The site on this plant profilin, an actin-binding protein, posed a mixed chemical problem. Its strands and loops placed positively charged lysines beside nonpolar side chains and glycines, which offer little but backbone. A binder had to accommodate charge, cover greasy surface and find partners for exposed peptide groups, all within a small area.

The target sequence was: MQFKPEEIDAIKKDFDEPGSLAPTGLHLGGTKYMVIQGEPGAVIRGKKGSGGITVKKTVQALIVGIYDEPLTPGQCNMIVERLGDYLIDQNY

The starting binder, a nanobody, was: QVQLVESGGGLVQAGGSLRLSCTASGRTLDNYDMAWFRQAPGKEREFLATVSWSSGNTYYMDSVKGRFTISRDKGKNTVYLQMDSLKPEDTAVYYCTAQSYDTSGPDYWGQGTQVTVSS

A model of the two together, with the target as the first chain:
């Protein structure tokens, strides 16, 4: 899986300007996800069929979780966002 | 090409119900997720609910879960949003969207239907 700089830049833009991805979707690794409600400036969530993606912004990184059945969006969100919150608490 | 036409919006009293419809003209939507978004004046467009056209898998935002129900009827090429226990905060333009699983596939948005909930 190869992430394109354009894809990453668009994700970063949505963290700075929440809602910028919704009209066109979240593109990452050549896959497109429907943007669903996240946490503005902190979490972007996407959906594709029965699966999806969670992107959590930390101080130094983007944490990305990609899931499909049997995992639910909530289970993926919990894992990714808890890890991200821990890293933020450690200034990462 | 697909055109999405929303209907069913209008004025309703708080506590009431509305059923929105979104009919897709054209081909089947086998590789699409269907969704409803809304946008209140001065606010950003907000995701509400989605259904996978082929599998029927659904997902709802917490703020509408239990009050709103998304469904689809493949025979009528239509997605629905049943909205119950409506609140003044639900007042917005409601948009239907069809978003392709494929990066190269086109996405479609309806023009929106107004829902106004009076207190």
């Amino acid at each position: 899986m190869q992430f394109k700089p354009e894809e990453i830049d668009a994700i970063k833009k949505d963290f700075d300007e929440p809602g910028s991805l919704a009209p066109t979707g979240l593109h990452l690794g050549g896959t497109k996800y429907m943007v669903i409600q996240g946490e503005p400036g902190a979490v972007i969530r996407g959906k594709k069929g029965s699966g999806g993606i969670t992107v959590k912004k930390t101080v130094q990184a983007l944490i990305v979780g990609i899931y499909d059945e049997p995992l639910t969006p909530g289970q993926c969100n919990m894992i990714v966002e808890r890890l991200g919150d821990y890293l933020i608490d450690q200034n990462y | 090409q697909v055109q999405l036409v929303e209907s069913g919006g209008g004025l309703v009293q708080a506590g009431g119900s509305l059923r929105l419809s979104c009919t897709a003209s054209g081909r089947t939507l086998d590789n699409y997720d269907m969704a409803w978004f809304r946008q209140a004046p001065g606010k950003e467009r907000e995701f509400l609910a989605t259904v996978s056209w082929s599998s029927g898998n659904t997902y709802y935002m917490d703020s509408v879960k239990g009050r709103f129900t998304i469904s689809r009827d493949k025979g009528k090429n239509t997605v629905y949003l049943q909205m119950d226990s409506l609140k003044p905060e639900d007042t917005a333009v409601y948009y239907c969207t069809a978003q392709s699983y494929d990066t190269s596939g086109p996405d479609y948005w309806g023009q929106g239907t107004q829902v106004t909930v009076s207190s």

Residues are numbered sequentially along each chain, without an antibody numbering scheme. All structures and effects on binding were computed, and none was tested by experiment.

At the outset, binder A35, F37, F47 and Q99 surrounded target M34, while F47 and Y59 lay against target I36. The binder's CDR3 loop ran past target G30, K32, K48 and G49. Each candidate was made from the working design, the best found up to that point, and compared with it.

## Candidate 1: Y101E and S104L

When Y101E and S104L were modeled together in CDR3, the stability of the complex was essentially unaffected. Y101 had rested against target K48 and G49, whereas the glutamate kept only G49. Neither serine nor leucine at 104 made steady contact, and binder N57 lost its hydrogen bond to target K47. The starting sequence remained the working design.

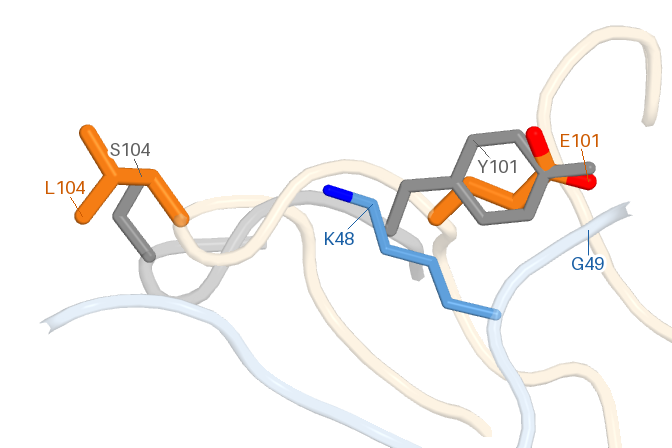
Y101E and S104L are shown with target K48 and G49, with old side chains in gray, new ones in orange and target residues in blue. In every panel, a dashed line is a polar contact in that particular model; the text counts only contacts that most of the models share.

## Candidate 2: T103G

Judged against the working design, T103G conferred diminished predicted binding. The threonine had hydrogen-bonded to the backbone of target G30, and glycine, lacking a side chain, formed no lasting contact. The bonds from binder N57 to target K47 and from the binder D102 backbone to target K32 also disappeared. The candidate was set aside.

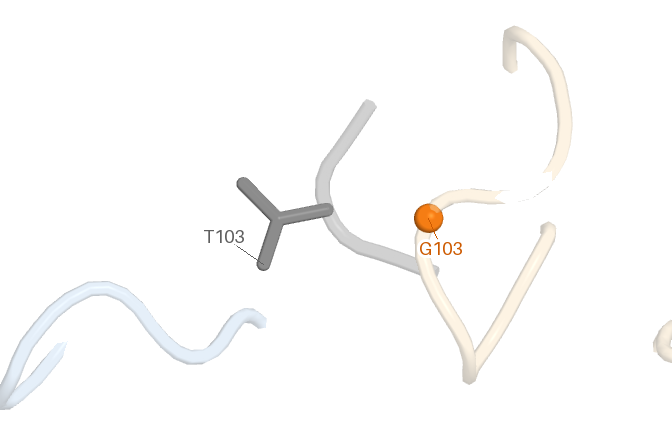
T103G is shown with the old binder laid onto the new pose and no target residue near enough to draw.

## Candidate 3: G105A and D107E

Next to the working design, the variant with G105A and D107E was predicted to bind far worse. Both original CDR3 residues had engaged target K32, G105 through a backbone hydrogen bond and D107 through a salt bridge. The variant could not be placed reliably on the target, and this candidate alone could not apportion the blame.

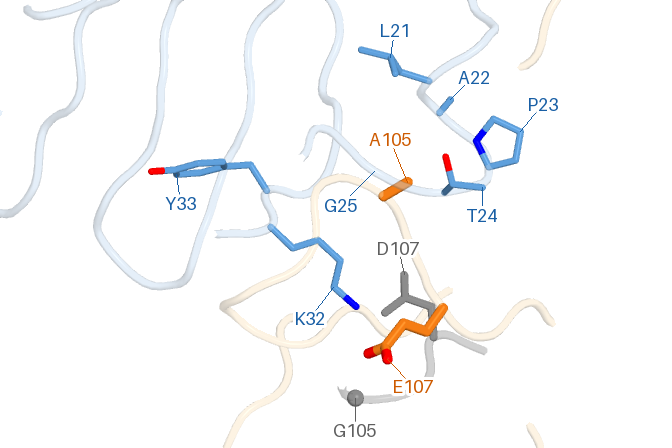
G105A and D107E are laid onto the earlier pose, near target P23, T24 and K32.

## Candidate 4: Y101D

Put simply, Y101D made the modeled binder stick less tightly. Aspartate still touched target K48 but gave up G49, and binder D102 lost its backbone bond to target K32. A negative charge beside a lysine was evidently not enough, perhaps because this side chain was too short to reach G49. Tyrosine was retained.

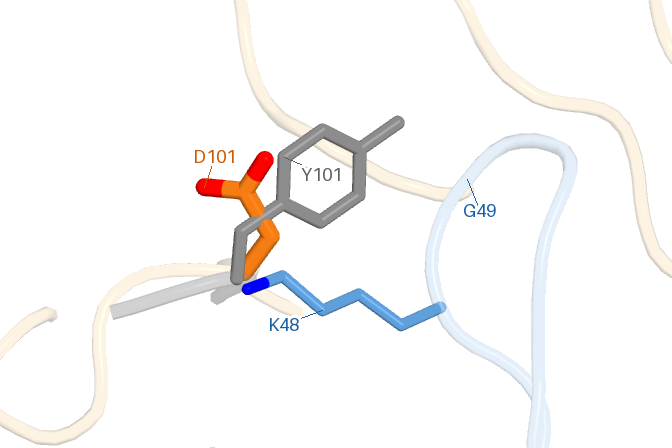
Y101D is shown with target K48 and G49.

## Candidate 5: D102Y

In comparison to the working design, the binder carrying D102Y showed a large loss of predicted affinity. D102 had bonded to target K32 through its backbone, which tyrosine also possesses, yet no dependable binding arrangement emerged. The side chain therefore seemed to matter, through either its small size or its negative charge near the target's lysines.

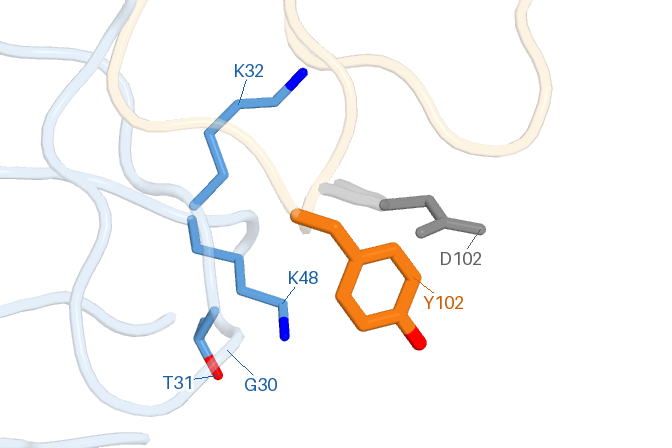
D102Y is laid onto the earlier pose, near target G30, T31, K32 and K48.

## Candidate 6: Y101F and T103S

When Y101F and T103S were modeled, the complex was greatly destabilized. Both were conservative substitutions, removing a hydroxyl from the ring beside target K48 and G49 and a methyl from the residue bonded to target G30. The variant's position on the target was too uncertain for contacts to explain the loss, which could not be assigned to either change.

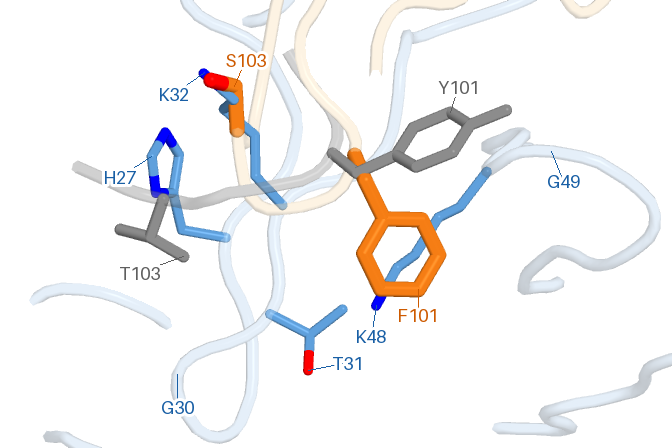
Y101F and T103S are laid onto the earlier pose, near target G30, K32, K48 and G49.

## Candidate 7: T50S

Relative to the working design, T50S in CDR2 weakened predicted binding. Threonine had grazed target M34 and K47, while serine brushed only M34. Binder E44 gained packing against target G19, but binder N57 lost its bond to target K47. The threonine methyl may have helped fill the interface, and it was kept.

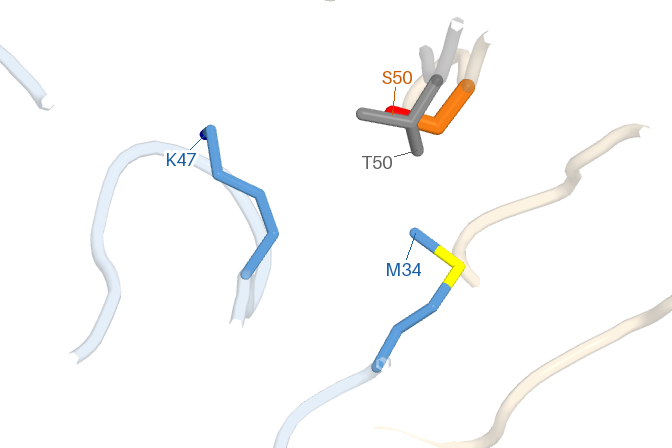
T50S is shown with target M34 and K47.

## Candidate 8: D107E

With D107E alone, the variant was predicted to bind worse than the working design. Glutamate preserved the salt bridge to target K32 and even added packing against it, so the contacts did not explain the decline. The loss was smaller than in candidate 3, suggesting that G105A had added to the damage there.

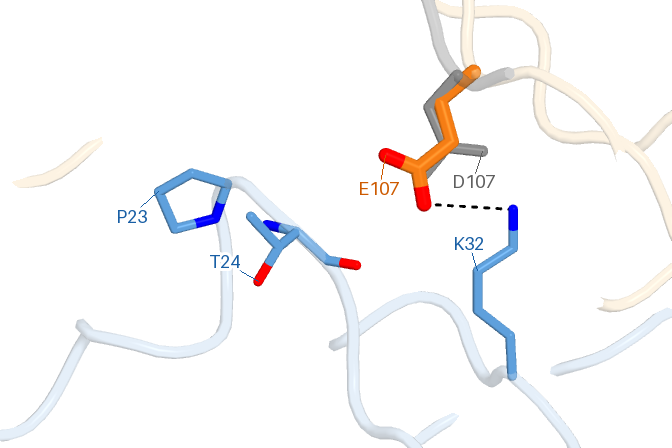
D107E is shown with target P23, T24 and K32.

## Candidate 9: Y101E and T103G

Together, Y101E and T103G made the modeled binder stick more tightly. E101 left target K48 but packed against G49 and bonded to it, backbone to backbone. G103 gave up the bond to target G30 and only skimmed K32 and K48. Binder F37, E44 and D107 gained packing on target A22, G19 and K32, respectively. Binder N57 and D102 lost their hydrogen bonds, and Y59 left target P73.

T103G alone had been unfavorable, and Y101E had brought no gain alongside S104L. The benefit thus appeared to depend on the combination, with glycine perhaps freeing the loop to settle against target G49. This candidate became the working design.

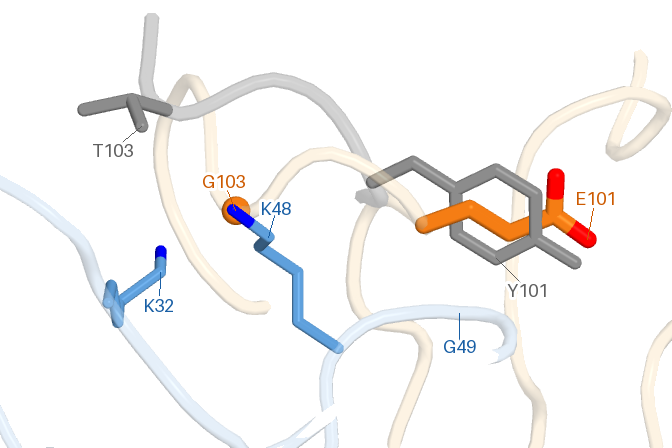
Y101E and T103G are shown with target K32, K48 and G49, with the old binder laid onto the new pose.

## Candidate 10: G105E

Compared with the new working design, the binder carrying G105E suffered a large loss of predicted affinity. Glycine had bonded to target K32 through its backbone, and the variant found no credible placement. Although glutamate could in principle attract lysine, this result and candidate 3 suggested that the loop needed glycine's compactness or flexibility here.

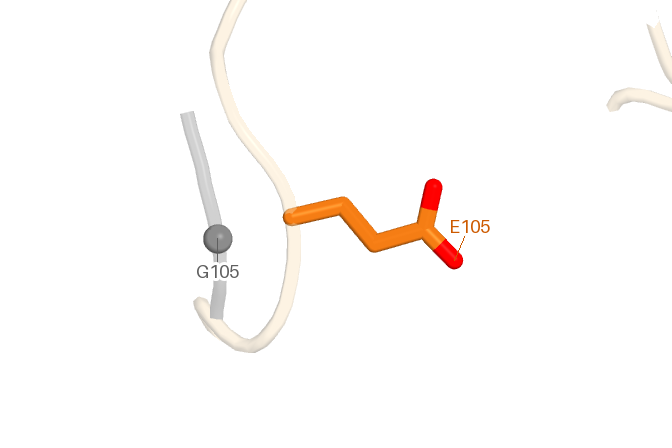
G105E is shown with no target residue near enough to draw.

## Candidate 11: D102F

When D102F was modeled, the complex was strongly destabilized. Aspartate had only brushed target K48, and phenylalanine made merely glancing contact with G30, K32 and K48. The binder shifted, gaining contacts at target K47, S50 and P73 but losing others at G19, A22 and Q37. As with tyrosine, a bulky, uncharged ring seemed ill suited to this position.

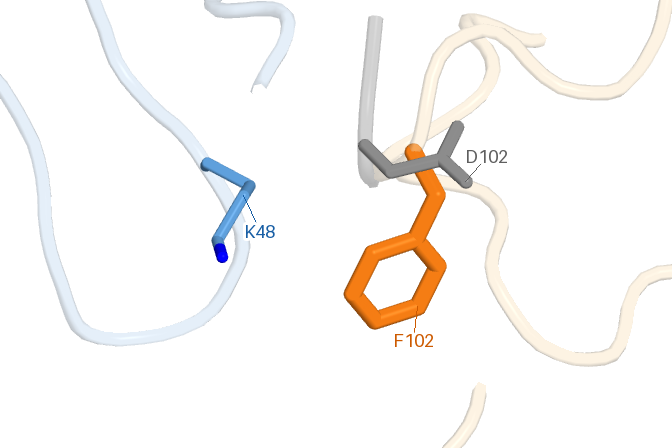
D102F is shown with target K48, with the old binder laid onto the new pose.

## Candidate 12: D102K and S104G

Judged against the working design, D102K with S104G conferred greatly diminished predicted binding. Lysine, like aspartate, only grazed target K48, and G104 lost serine's faint contact with target K32. Binder Y59 gained packing on target K47, but E101 lost its bond to target G49 and W109 its packing on target P23. Charge repulsion was plausible, although the substitutions were not tested separately.

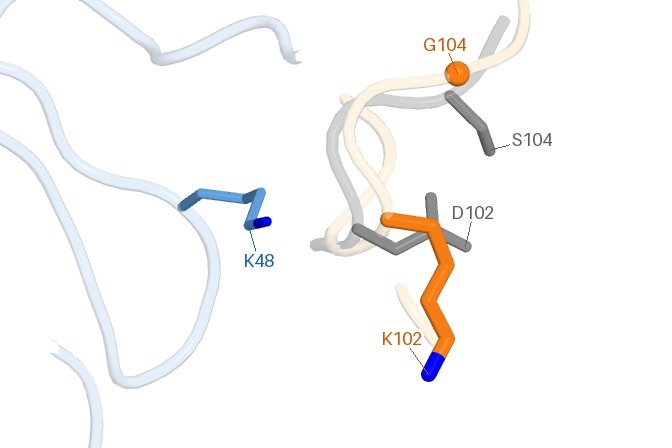
D102K and S104G are shown with target K48.

## Candidate 13: S104L

Next to the working design, the S104L variant was predicted to bind better. Serine had scarcely reached target K32, whereas leucine packed against target T31. Binder Q99 and the G103 backbone gained hydrogen bonds to target K32, while G105 lost its own and F37 left target A22. Leucine had made no steady contact in candidate 1, so its value probably depended on the loop shape permitted by G103. The working design now carried Y101E, T103G and S104L.

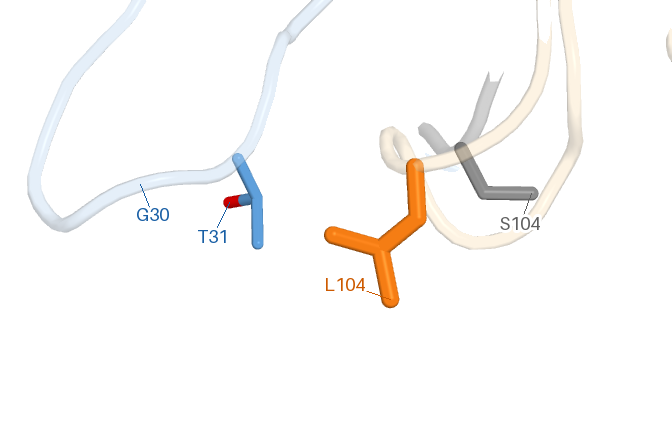
S104L is shown with target G30 and T31.

## Candidate 14: G103R

G103R made the modeled binder stick less tightly. Arginine packed against target G30 and bonded to its backbone, but glycine's backbone bond to target K32 was gone. The binder moved, gaining contacts at target K47, K48 and G49, while binder F37, E44 and T50 lost their packing on target M34, G19 and K47. The new contacts apparently did not repay that displacement, and glycine stayed.

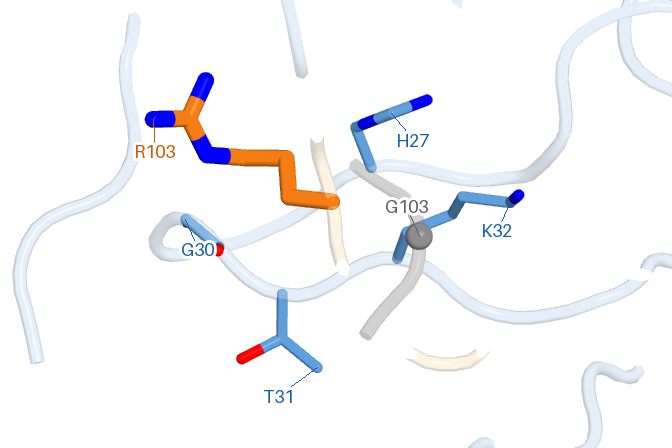
G103R is shown with target H27, G30, T31 and K32, with the old binder laid onto the new pose.

## Candidate 15: S55T and G103P

In comparison to the working design, the binder carrying S55T and G103P showed a steep loss of predicted affinity. Position 55 in CDR2 had no steady contact before or after. Proline, which is rigid and has no amide hydrogen, packed against target G30, T31 and K32 without glycine's backbone bond. The binder shifted, and although S100 bonded to target K32, E44, T50 and D62 lost contacts. Proline was the likelier cause, but its effect was not isolated.

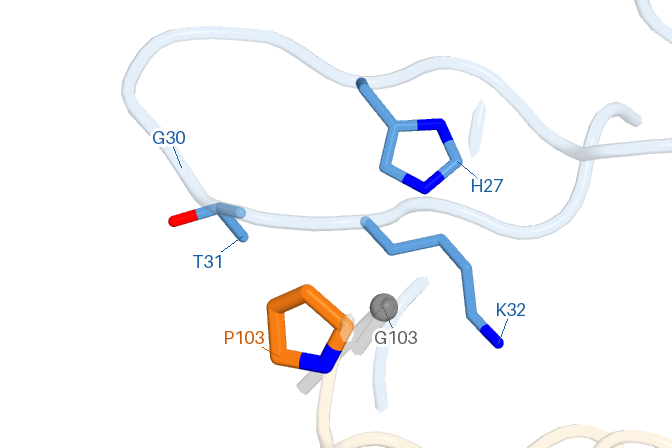
G103P is shown with target H27, G30, T31 and K32, with the old binder laid onto the new pose.

## Candidate 16: D107W

When D107W was modeled, the complex was severely destabilized. Aspartate had packed against target K32 and formed a salt bridge with it. Tryptophan replaced that charge with a large ring, and no trustworthy arrangement was found. Taken with D107E, the result suggested that both charge and short reach mattered.

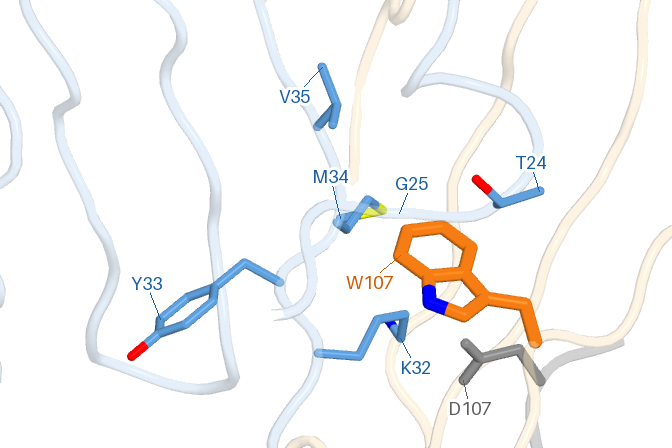
D107W is laid onto the earlier pose, near target T24, K32, Y33 and M34.

## The final design and the target's preferences

The best design overall was candidate 13, carrying Y101E, T103G and S104L. It was predicted to bind far better than the starting nanobody, with moderate confidence in the modeled interface.

Its sequence was: QVQLVESGGGLVQAGGSLRLSCTASGRTLDNYDMAWFRQAPGKEREFLATVSWSSGNTYYMDSVKGRFTISRDKGKNTVYLQMDSLKPEDTAVYYCTAQSEDGLGPDYWGQGTQVTVSS

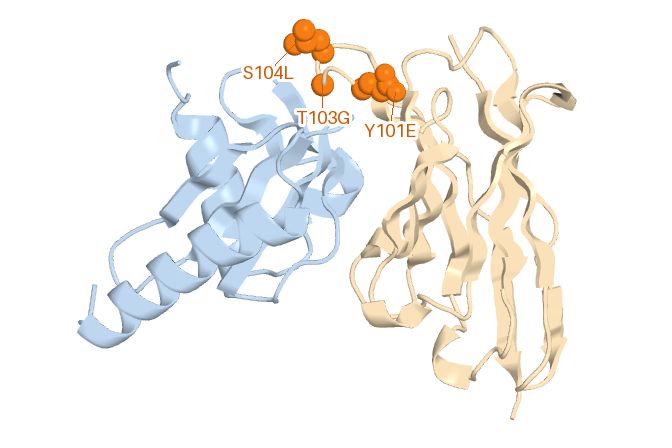
The whole final complex is shown with the target in pale blue, the binder in pale orange and side chains that differ from the start as orange spheres.

In the final model, binder A35, F37, T50 and Q99 covered target M34, and the rings of F47 and Y59 covered target I36. Binder M61 and D62 met target Q37, E44 met G19, W109 met P23 and D33 met G49. Among these binder positions only 50 was varied, and threonine was preferred to serine.

The predictions favored a CDR3 organized around target K32, with a short acid at 107 for the salt bridge and hydrogen bonds from Q99 and the G103 backbone. They favored glutamate at 101 and glycine at 103 as a pair and, in that setting, a nonpolar leucine at 104 against target T31. Aspartate at 102 and glycine at 105 were best left in place, despite little direct contact in the final model. The predictions disfavored aromatic rings at 102 or 107, a longer acid at 107, added side chains at 105 and arginine at 103, and probably also lysine at 102 and proline at 103.